The starting design is an 80-residue helical minibinder that sits against a mostly helical surface of its target, a core-binding (CB) domain-containing protein from Agaricomycetes.

The target sequence, which may be one domain of that protein, is: MISSSVRSRQPAREPWSLERLLLGRALALDHALDSSTHASYSSALNSYLAFCQLHHFPLDPTPDTLSLYVVFQSHHIEPRSVDAYLSGICSELEAFYPAARANRRSPLVARTLKGCKR

The starting binder sequence is: SEALNSVFGLVVIFKNTDSPHDKKVVLALMRKAYKRVQNPELKRVLKAFLDADGDSPALEEELSAVAIRLNMEEGERLAQ

The two are predicted to dock like this:
Amino acid sequence: MISSSVRSRQPAREPWSLERLLLGRALALDHALDSSTHASYSSALNSYLAFCQLHHFPLDPTPDTLSLYVVFQSHHIEPRSVDAYLSGICSELEAFYPAARANRRSPLVARTLKGCKR
Amino acid sequence: SEALNSVFGLVVIFKNTDSPHDKKVVLALMRKAYKRVQNPELKRVLKAFLDADGDSPALEEELSAVAIRLNMEEGERLAQ
Repeated sequence: MISSSVRSRQPAREPWSLERLLLGRALALDHALDSSTHASYSSALNSYLAFCQLHHFPLDPTPDTLSLYVVFQSHHIEPRSVDAYLSGICSELEAFYPAARANRRSPLVARTLKGCKR
Repeated sequence: SEALNSVFGLVVIFKNTDSPHDKKVVLALMRKAYKRVQNPELKRVLKAFLDADGDSPALEEELSAVAIRLNMEEGERLAQ
């Protein structure tokens, strides 16, 4: 009878794909360049899409997803700028997700943004 | 460039999204971004992909490869 338990060391984590790394770098570079007072709707949308992809969220800008996005972005850019990013996201996505603007104004999102501005 | 970053992000999401609705949203966003693409190679491949309504695995892989390479080249340029 041969039954021996052979333990082999496996890498602790999977390497990130090149696509994921490049998406993460693009998002980081966008945050670094946000020292101006100017956010385009395209830049706002790109940051939201990257956020959803990196965190495995559906694209629907629900109150839950938008509030988490506010927290995430508030650690990378001025919280006052996050408001402009939300405007761009709603402008770009409302044709596909009609509740986007109402969701942005929900108590959850509004209170989260107010808290992050402190 | 802004158009390159937009297309690159949309391609990554398209490849990794299981939702048919979200795929349609991403395609619509790609068509909007297409208008701003200036790089001839990217514009040609993106047009072919969009003309196929994103229903071409071969064009999807070619588009992804072009977008990755151009992103890498932009990174090298910014490093100078």

All structures and changes in binding described here are computed, and none is measured in the lab.

Three binder helices meet the target. On helix 1, F8 rests against target E19, L22 and L23, I13 lies against target L49 and Q53, and K15 forms a salt bridge with target E19. On helix 2, H21, D22, V25, A28 and L29 cover a largely hydrophobic patch made of target L45, L59, F96 and Y97, while K32 pairs with target E92. Helix 4 gathers I68, N71 and M72 around target L22. Each design below is made from, and compared with, the best sequence so far, called the parent sequence.

The first design carries V11A: no predicted change in binding. Binder position 11 is on helix 1, but neither valine nor alanine keeps up a contact with the target, which probably explains why trimming the side chain matters so little. Elsewhere, binder E2 settles against target S42 without evident benefit. The change is not kept.

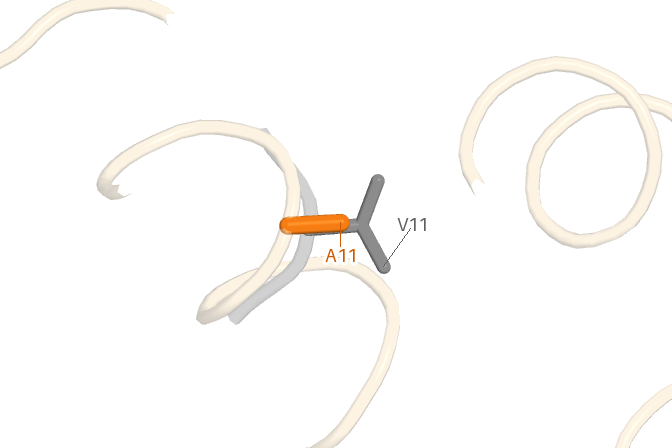
The V11A change, with the old side chain in gray and the new one in orange; target residues are blue in the close-ups, but none is near enough to appear here. Dashes in these pictures mark polar contacts in a single prediction; the text counts only contacts that most of the models share.

With K15Y and N71I together, the modelled interface is plausibly less stable. On helix 1, binder K15 offers a positive charge to target E19, whereas the neutral tyrosine finds no lasting partner. On helix 4, binder I71 still leans on target L22, but its hydrocarbon side chain cannot make the asparagine's hydrogen bond to target R25. New contacts from binder E2 and R36 to target S42 do not make up the difference. Either lost polar interaction could be responsible, since the changes arrive together, and both changes are dropped.

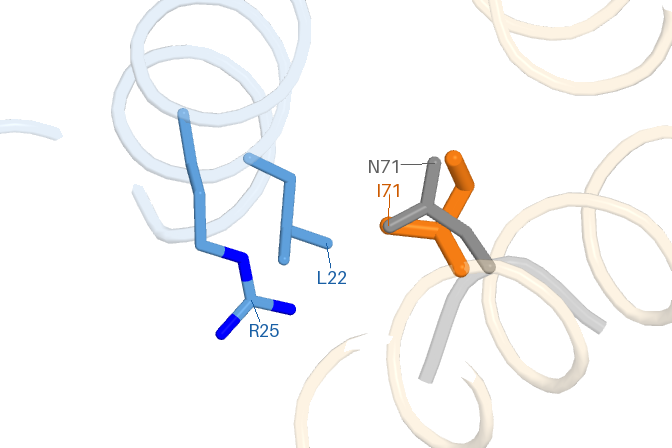
The N71I change, with target L22 and R25.

Against the target, the D22Y design is predicted to perform worse than the parent sequence. Binder D22, on helix 2, touches target L59 and hydrogen-bonds to both the L59 backbone and target Y97. The tyrosine reaches other partners, bonding to the backbone of target C52, Q53 and F57 and lying against Q53, P58 and L59. That sounds like a generous exchange, but both original hydrogen bonds are gone. The likely lesson is that a short carboxylate fits this target loop in a way that a bulky ring cannot match, however much it touches. D22 stays.

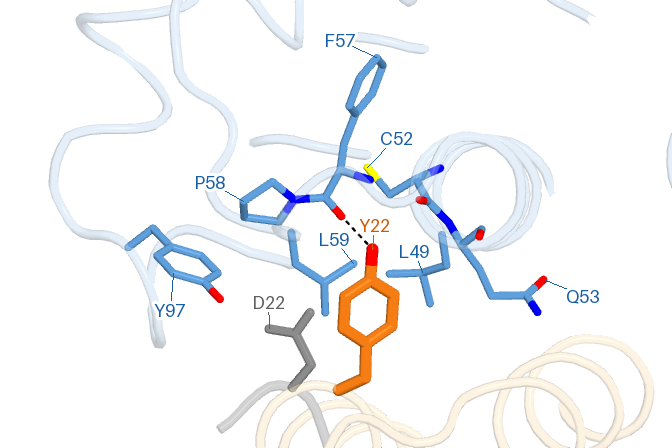
The D22Y change, with target L49, C52, Q53, F57, P58, L59 and Y97.

Next is K32L: a worse binder in the prediction. Leucine has no charge with which to continue the salt bridge from binder helix 2 to target E92. The binder shifts, and L32 ends up against target A26 and L27. In this placement binder F8 leaves target L22 and L23, and binder K24 replaces K15 as the partner of target E19. The pairing with E92 may therefore help to hold the whole binder in register, and the lysine is retained.

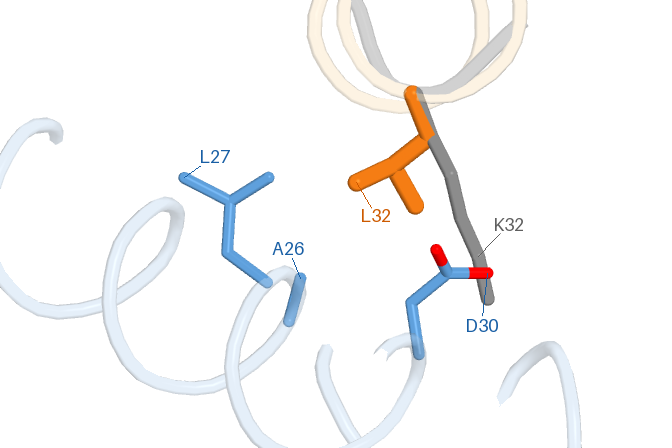
The K32L change, with the old binder laid onto the new pose and target A26, L27 and D30 drawn.

After N5L and D22I, the computed interface is plausibly less stable. Binder N5, on helix 1, only grazes target N46, and leucine there has no persistent contact. At binder position 22, isoleucine gives up the hydrogen bonds to target L59 and Y97 and meets target F96 instead. The binder moves, and its N16, H21 and N71 lose their packing. The earlier result with tyrosine makes the loss of D22 the natural suspect, although a contribution from N5L cannot be excluded. Neither change goes forward.

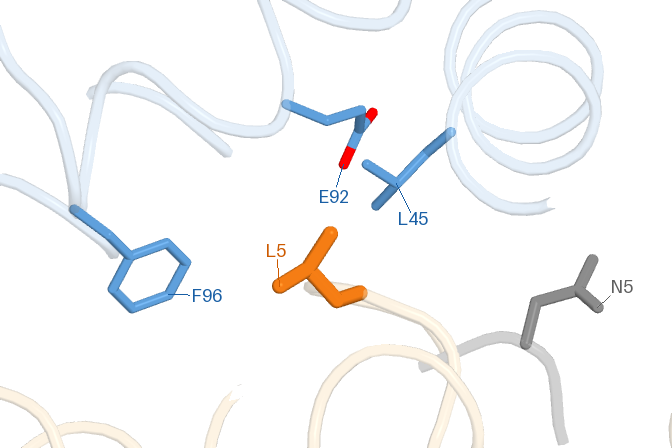
The N5L change, with the old binder laid onto the new pose and target L45, E92 and F96 drawn.

The design combining V25G and I68T is predicted to perform far worse than the parent sequence. In the parent, binder V25 on helix 2 lies against the aromatic target residues F96 and Y97, and binder I68 on helix 4 against target E19 and L22. The new design cannot be placed on the target with confidence, so there are no new contacts to read. Glycine removes a hydrophobic side chain and tends to loosen a helix, while threonine is smaller and more polar than isoleucine. Either or both could do the damage, and both are discarded.

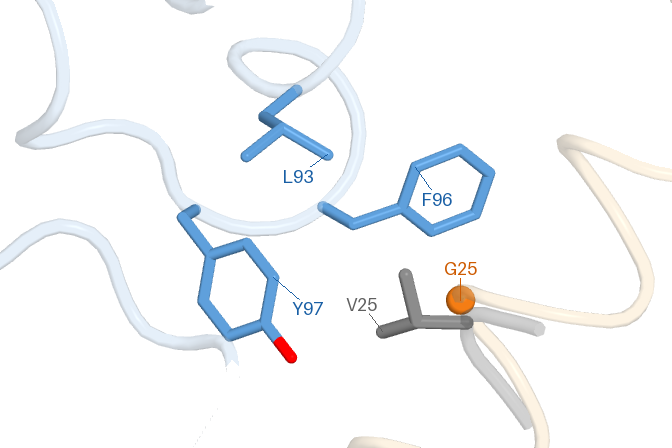
The V25G change, with target L93, F96 and Y97.

Then comes I68L: no expected change in binding. Where the binder's isoleucine sits against target E19 and L22, leucine only brushes L22, and binder N71 also loses its packing on that residue. The exact fit at position 68 thus appears to matter little, at least between hydrophobic side chains of equal size. The parent sequence keeps I68.

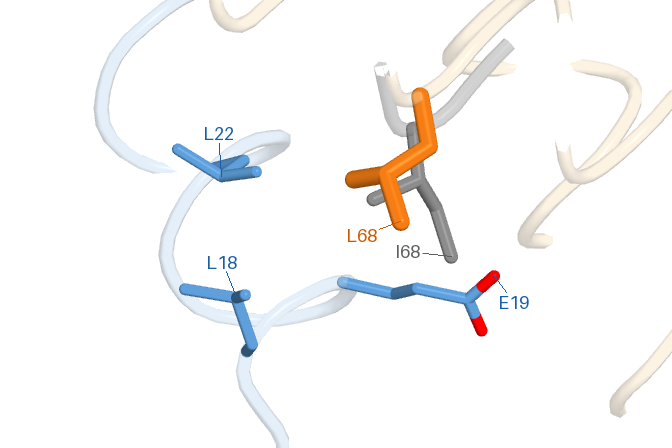
The I68L change, with target L18, E19 and L22.

The predicted interface after N16R is plausibly less stable. Binder N16, on helix 1, rests against target Q53. Arginine turns instead to target S17, making a hydrogen bond, and E19, making a salt bridge. These contacts look favorable and do not by themselves explain the result. One possibility is that target E19, already paired with binder K15, offers too little to repay the cost of immobilizing another long, charged side chain. The change is dropped.

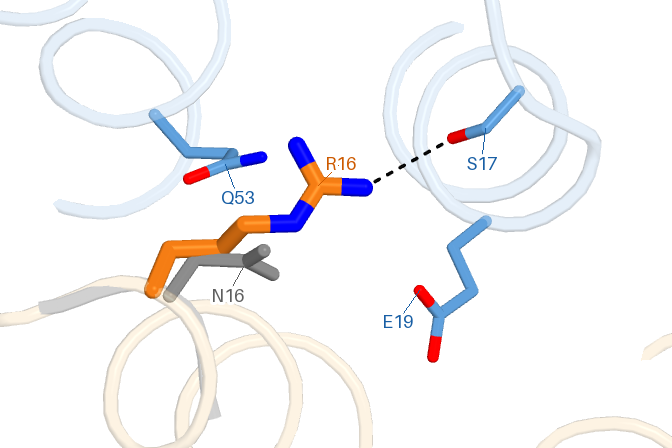
The N16R change, with target S17, E19 and Q53.

Against the target, the design with A3V and N71M is predicted to perform better than the parent sequence. Binder position 3, on helix 1, has no regular contact as either alanine or valine. Binder M71 lies against target L22 as the asparagine does, and the hydrogen bond to target R25 now comes from the binder's backbone. Elsewhere, the backbone of binder E2 gains a hydrogen bond to target N46, while binder N16 loses its packing on target Q53. Methionine may suit the leucine surface, or valine may adjust the start of helix 1, but the two effects cannot be separated. Both changes enter the parent sequence.

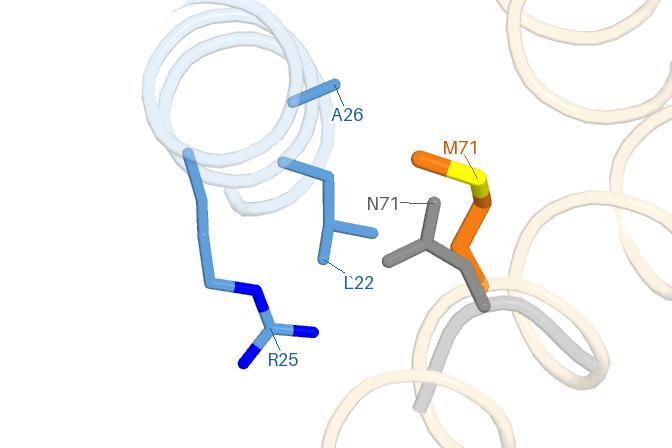
The N71M change, with target L22, R25 and A26.

On this new parent comes S56D: no change in computed binding. Position 56 lies in a binder loop, and neither serine nor aspartate engages the target. The added negative charge is presumably too remote to matter, and the serine stays.

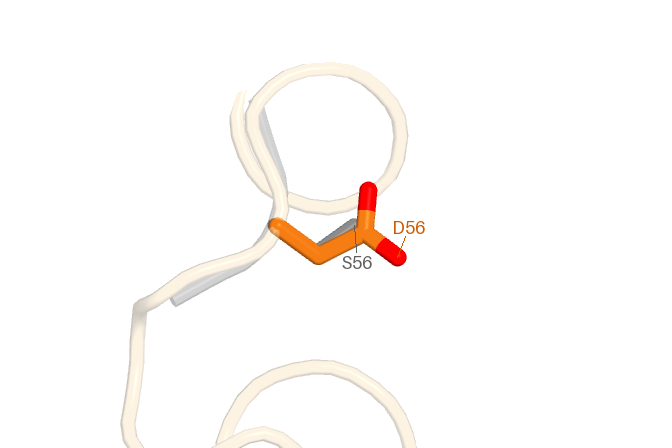
The S56D change, with no target residue near enough to be drawn.

With E2K, the modelled interface is plausibly less stable. In the current parent, binder E2 at the start of helix 1 hydrogen-bonds to target S40, S42 and the backbone of S43. Lysine keeps the bond from its own backbone to target N46, but otherwise bonds only to target S43. A carboxylate can accept hydrogen bonds from several neighboring donors, which lysine's ammonium group cannot do, so this serine cluster seems to prefer the glutamate. E2 is retained.

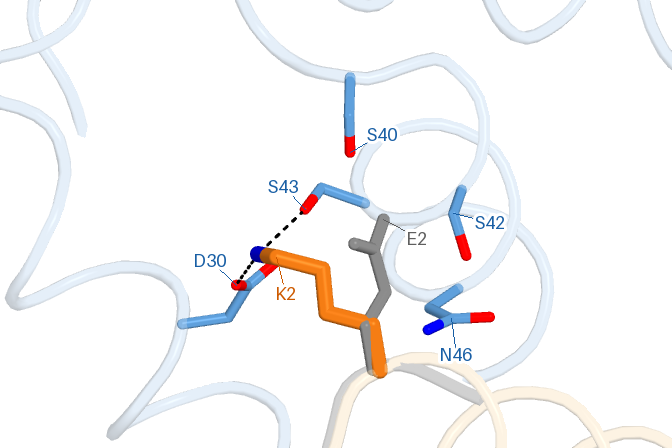
The E2K change, with target D30, S40, S42, S43 and N46.

The M71K design is predicted to perform better than the parent sequence. Both versions of binder position 71 lie against target L22 and hydrogen-bond through their backbone to target R25, so the contacts do not explain the gain. Lysine does have a long hydrocarbon stem, which can cover a leucine much as methionine does while its charged tip stays in water. K71 is carried forward.

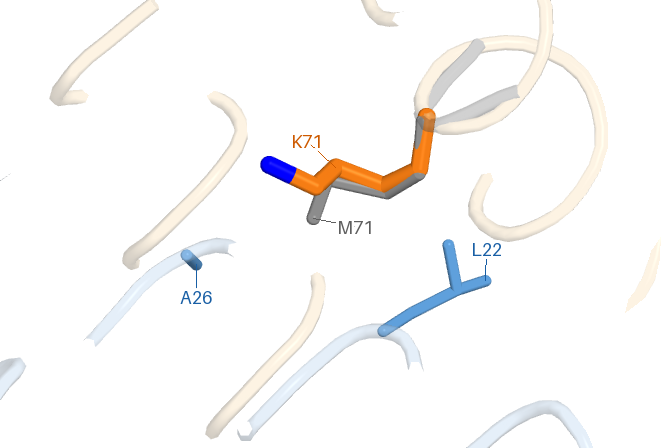
The M71K change, with target L22 and A26.

The next change is V26T: a far worse binder, by prediction. Binder position 26, on helix 2, makes only glancing contact with target L59 before and after. Yet the binder as a whole moves, with its E2 losing the bond to target S40 and its F8 leaving target E19 and L22. Binder R31 now meets target L23, and binder K32 pairs with target D30. Replacing a methyl group with a hydroxyl might disturb how helix 2 sits, but the local contacts do not account for so large an effect. The valine stays.

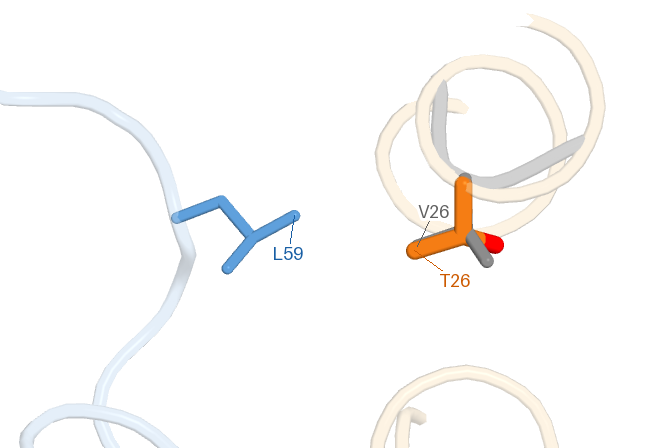
The V26T change, with the old binder laid onto the new pose and target L59 drawn.

After G9I, the computed interface is plausibly more stable. Binder G9, on helix 1, has no side chain and hardly reaches target L23. Isoleucine extends to target L23, N46, L49 and A50, and binder I13, a helical turn away, picks up packing against target Q53. The likely explanation is that isoleucine fills a largely hydrophobic gap between target helices. Replacing a flexible glycine may also steady the binder's own helix. I9 joins the parent sequence.

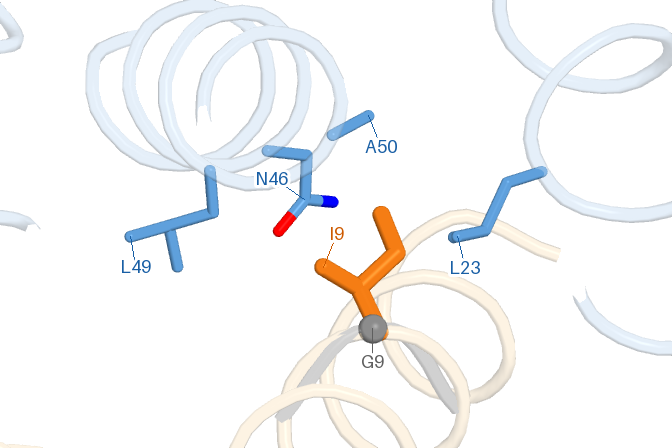
The G9I change, with target L23, N46, L49 and A50.

Made again on the parent that contains I9, V26T is predicted to perform on par with that sequence. Both binder residues still just skim target L59, but this time the binder holds its place. The two parents differ only at position 9, which suggests that the added packing there lets the interface tolerate threonine. The effect of a change can depend strongly on the sequence around it. With no gain, V26 remains.

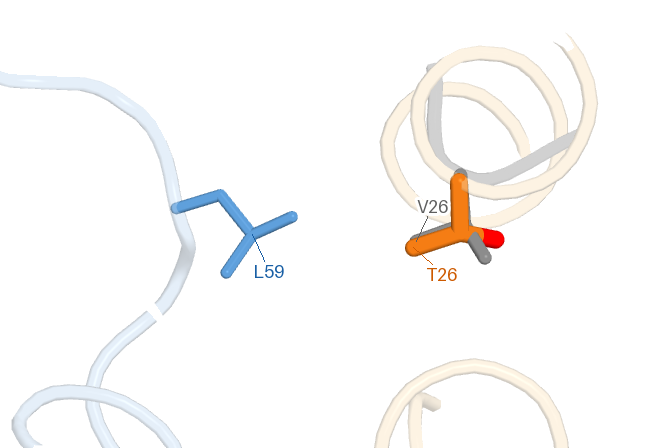
The V26T change, with target L59.

Now N16H: no predicted change in binding. In this parent, binder N16 is only loosely in touch with target E19 and Q53, and histidine forms a hydrogen bond to E19. As with arginine, giving target E19 another partner from this position brings no benefit, perhaps because such a bond merely replaces one with water. The change is not kept.

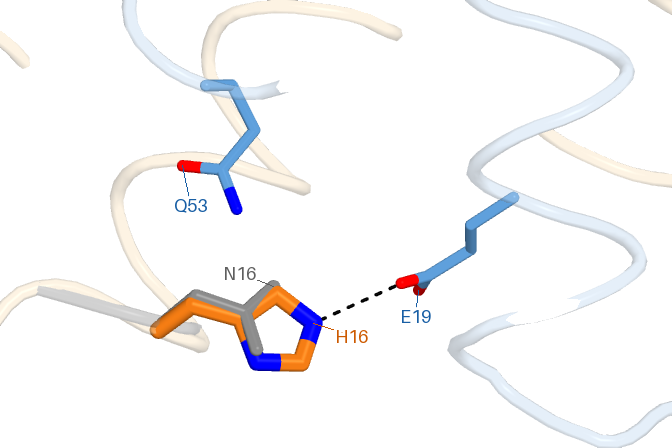
The N16H change, with the old binder laid onto the new pose and target E19 and Q53 drawn.

With V11A made on the current parent, the modelled interface is plausibly as stable as before. Once more, neither side chain at binder position 11 holds a contact with the target. Binder H21 loses its hydrogen bond to the backbone of target F96 at no apparent cost, which suggests that this bond contributes little. The parent sequence is unchanged.

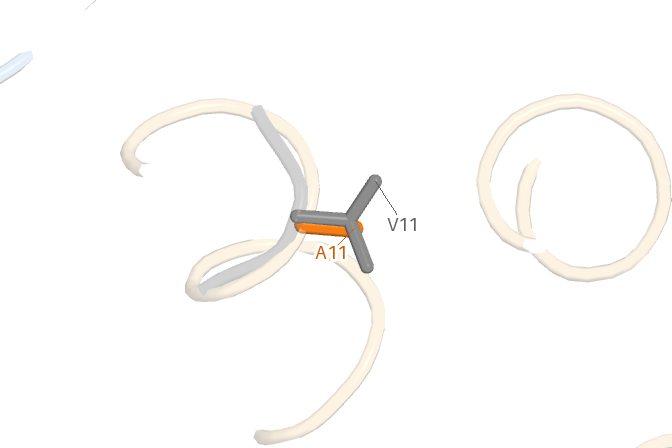
The V11A change, with no target residue near enough to be drawn.

The best design overall carries A3V, G9I and N71K, the last reached by way of methionine. It is predicted to bind far better than the starting design, and its interface is modelled with confidence.

Its sequence is: SEVLNSVFILVVIFKNTDSPHDKKVVLALMRKAYKRVQNPELKRVLKAFLDADGDSPALEEELSAVAIRLKMEEGERLAQ

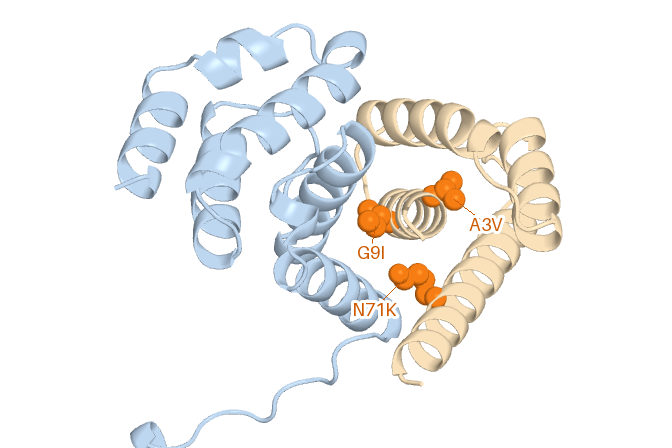
The whole final complex, with the target in pale blue, the binder in pale orange and the side chains that differ from the start as orange spheres.

For this target, the predictions favor a well-filled hydrophobic center with specific polar partners around it. On binder helix 1, that means an aromatic F8 against target L22 and L23, an aliphatic I13 against target L49 and, most directly supported, a substantial hydrophobic side chain at position 9 reaching target L23, N46, L49 and A50. Binder V25, A28 and L29 supply nonpolar cover around target F96, though none is tested alone. On helix 4, binder position 68 accepts isoleucine or leucine, and position 71 does best with lysine, among the residues tried, lying against target L22.

The favored polar partners are a glutamate at binder position 2 for the target's serine cluster, an aspartate at 22 for the target L59 backbone and Y97, and a lysine at 32 for target E92. A lysine at 15 for target E19 probably helps too. The predictions argue against reversing the charge at binder position 2, putting bulky or hydrophobic residues in place of D22 or K32, placing arginine at 16, and stripping hydrophobic bulk from 25 and 68 together. Threonine at 26 is best avoided while position 9 is still glycine, and the changes tried at the noncontacting positions 11 and 56 offer no predicted gain.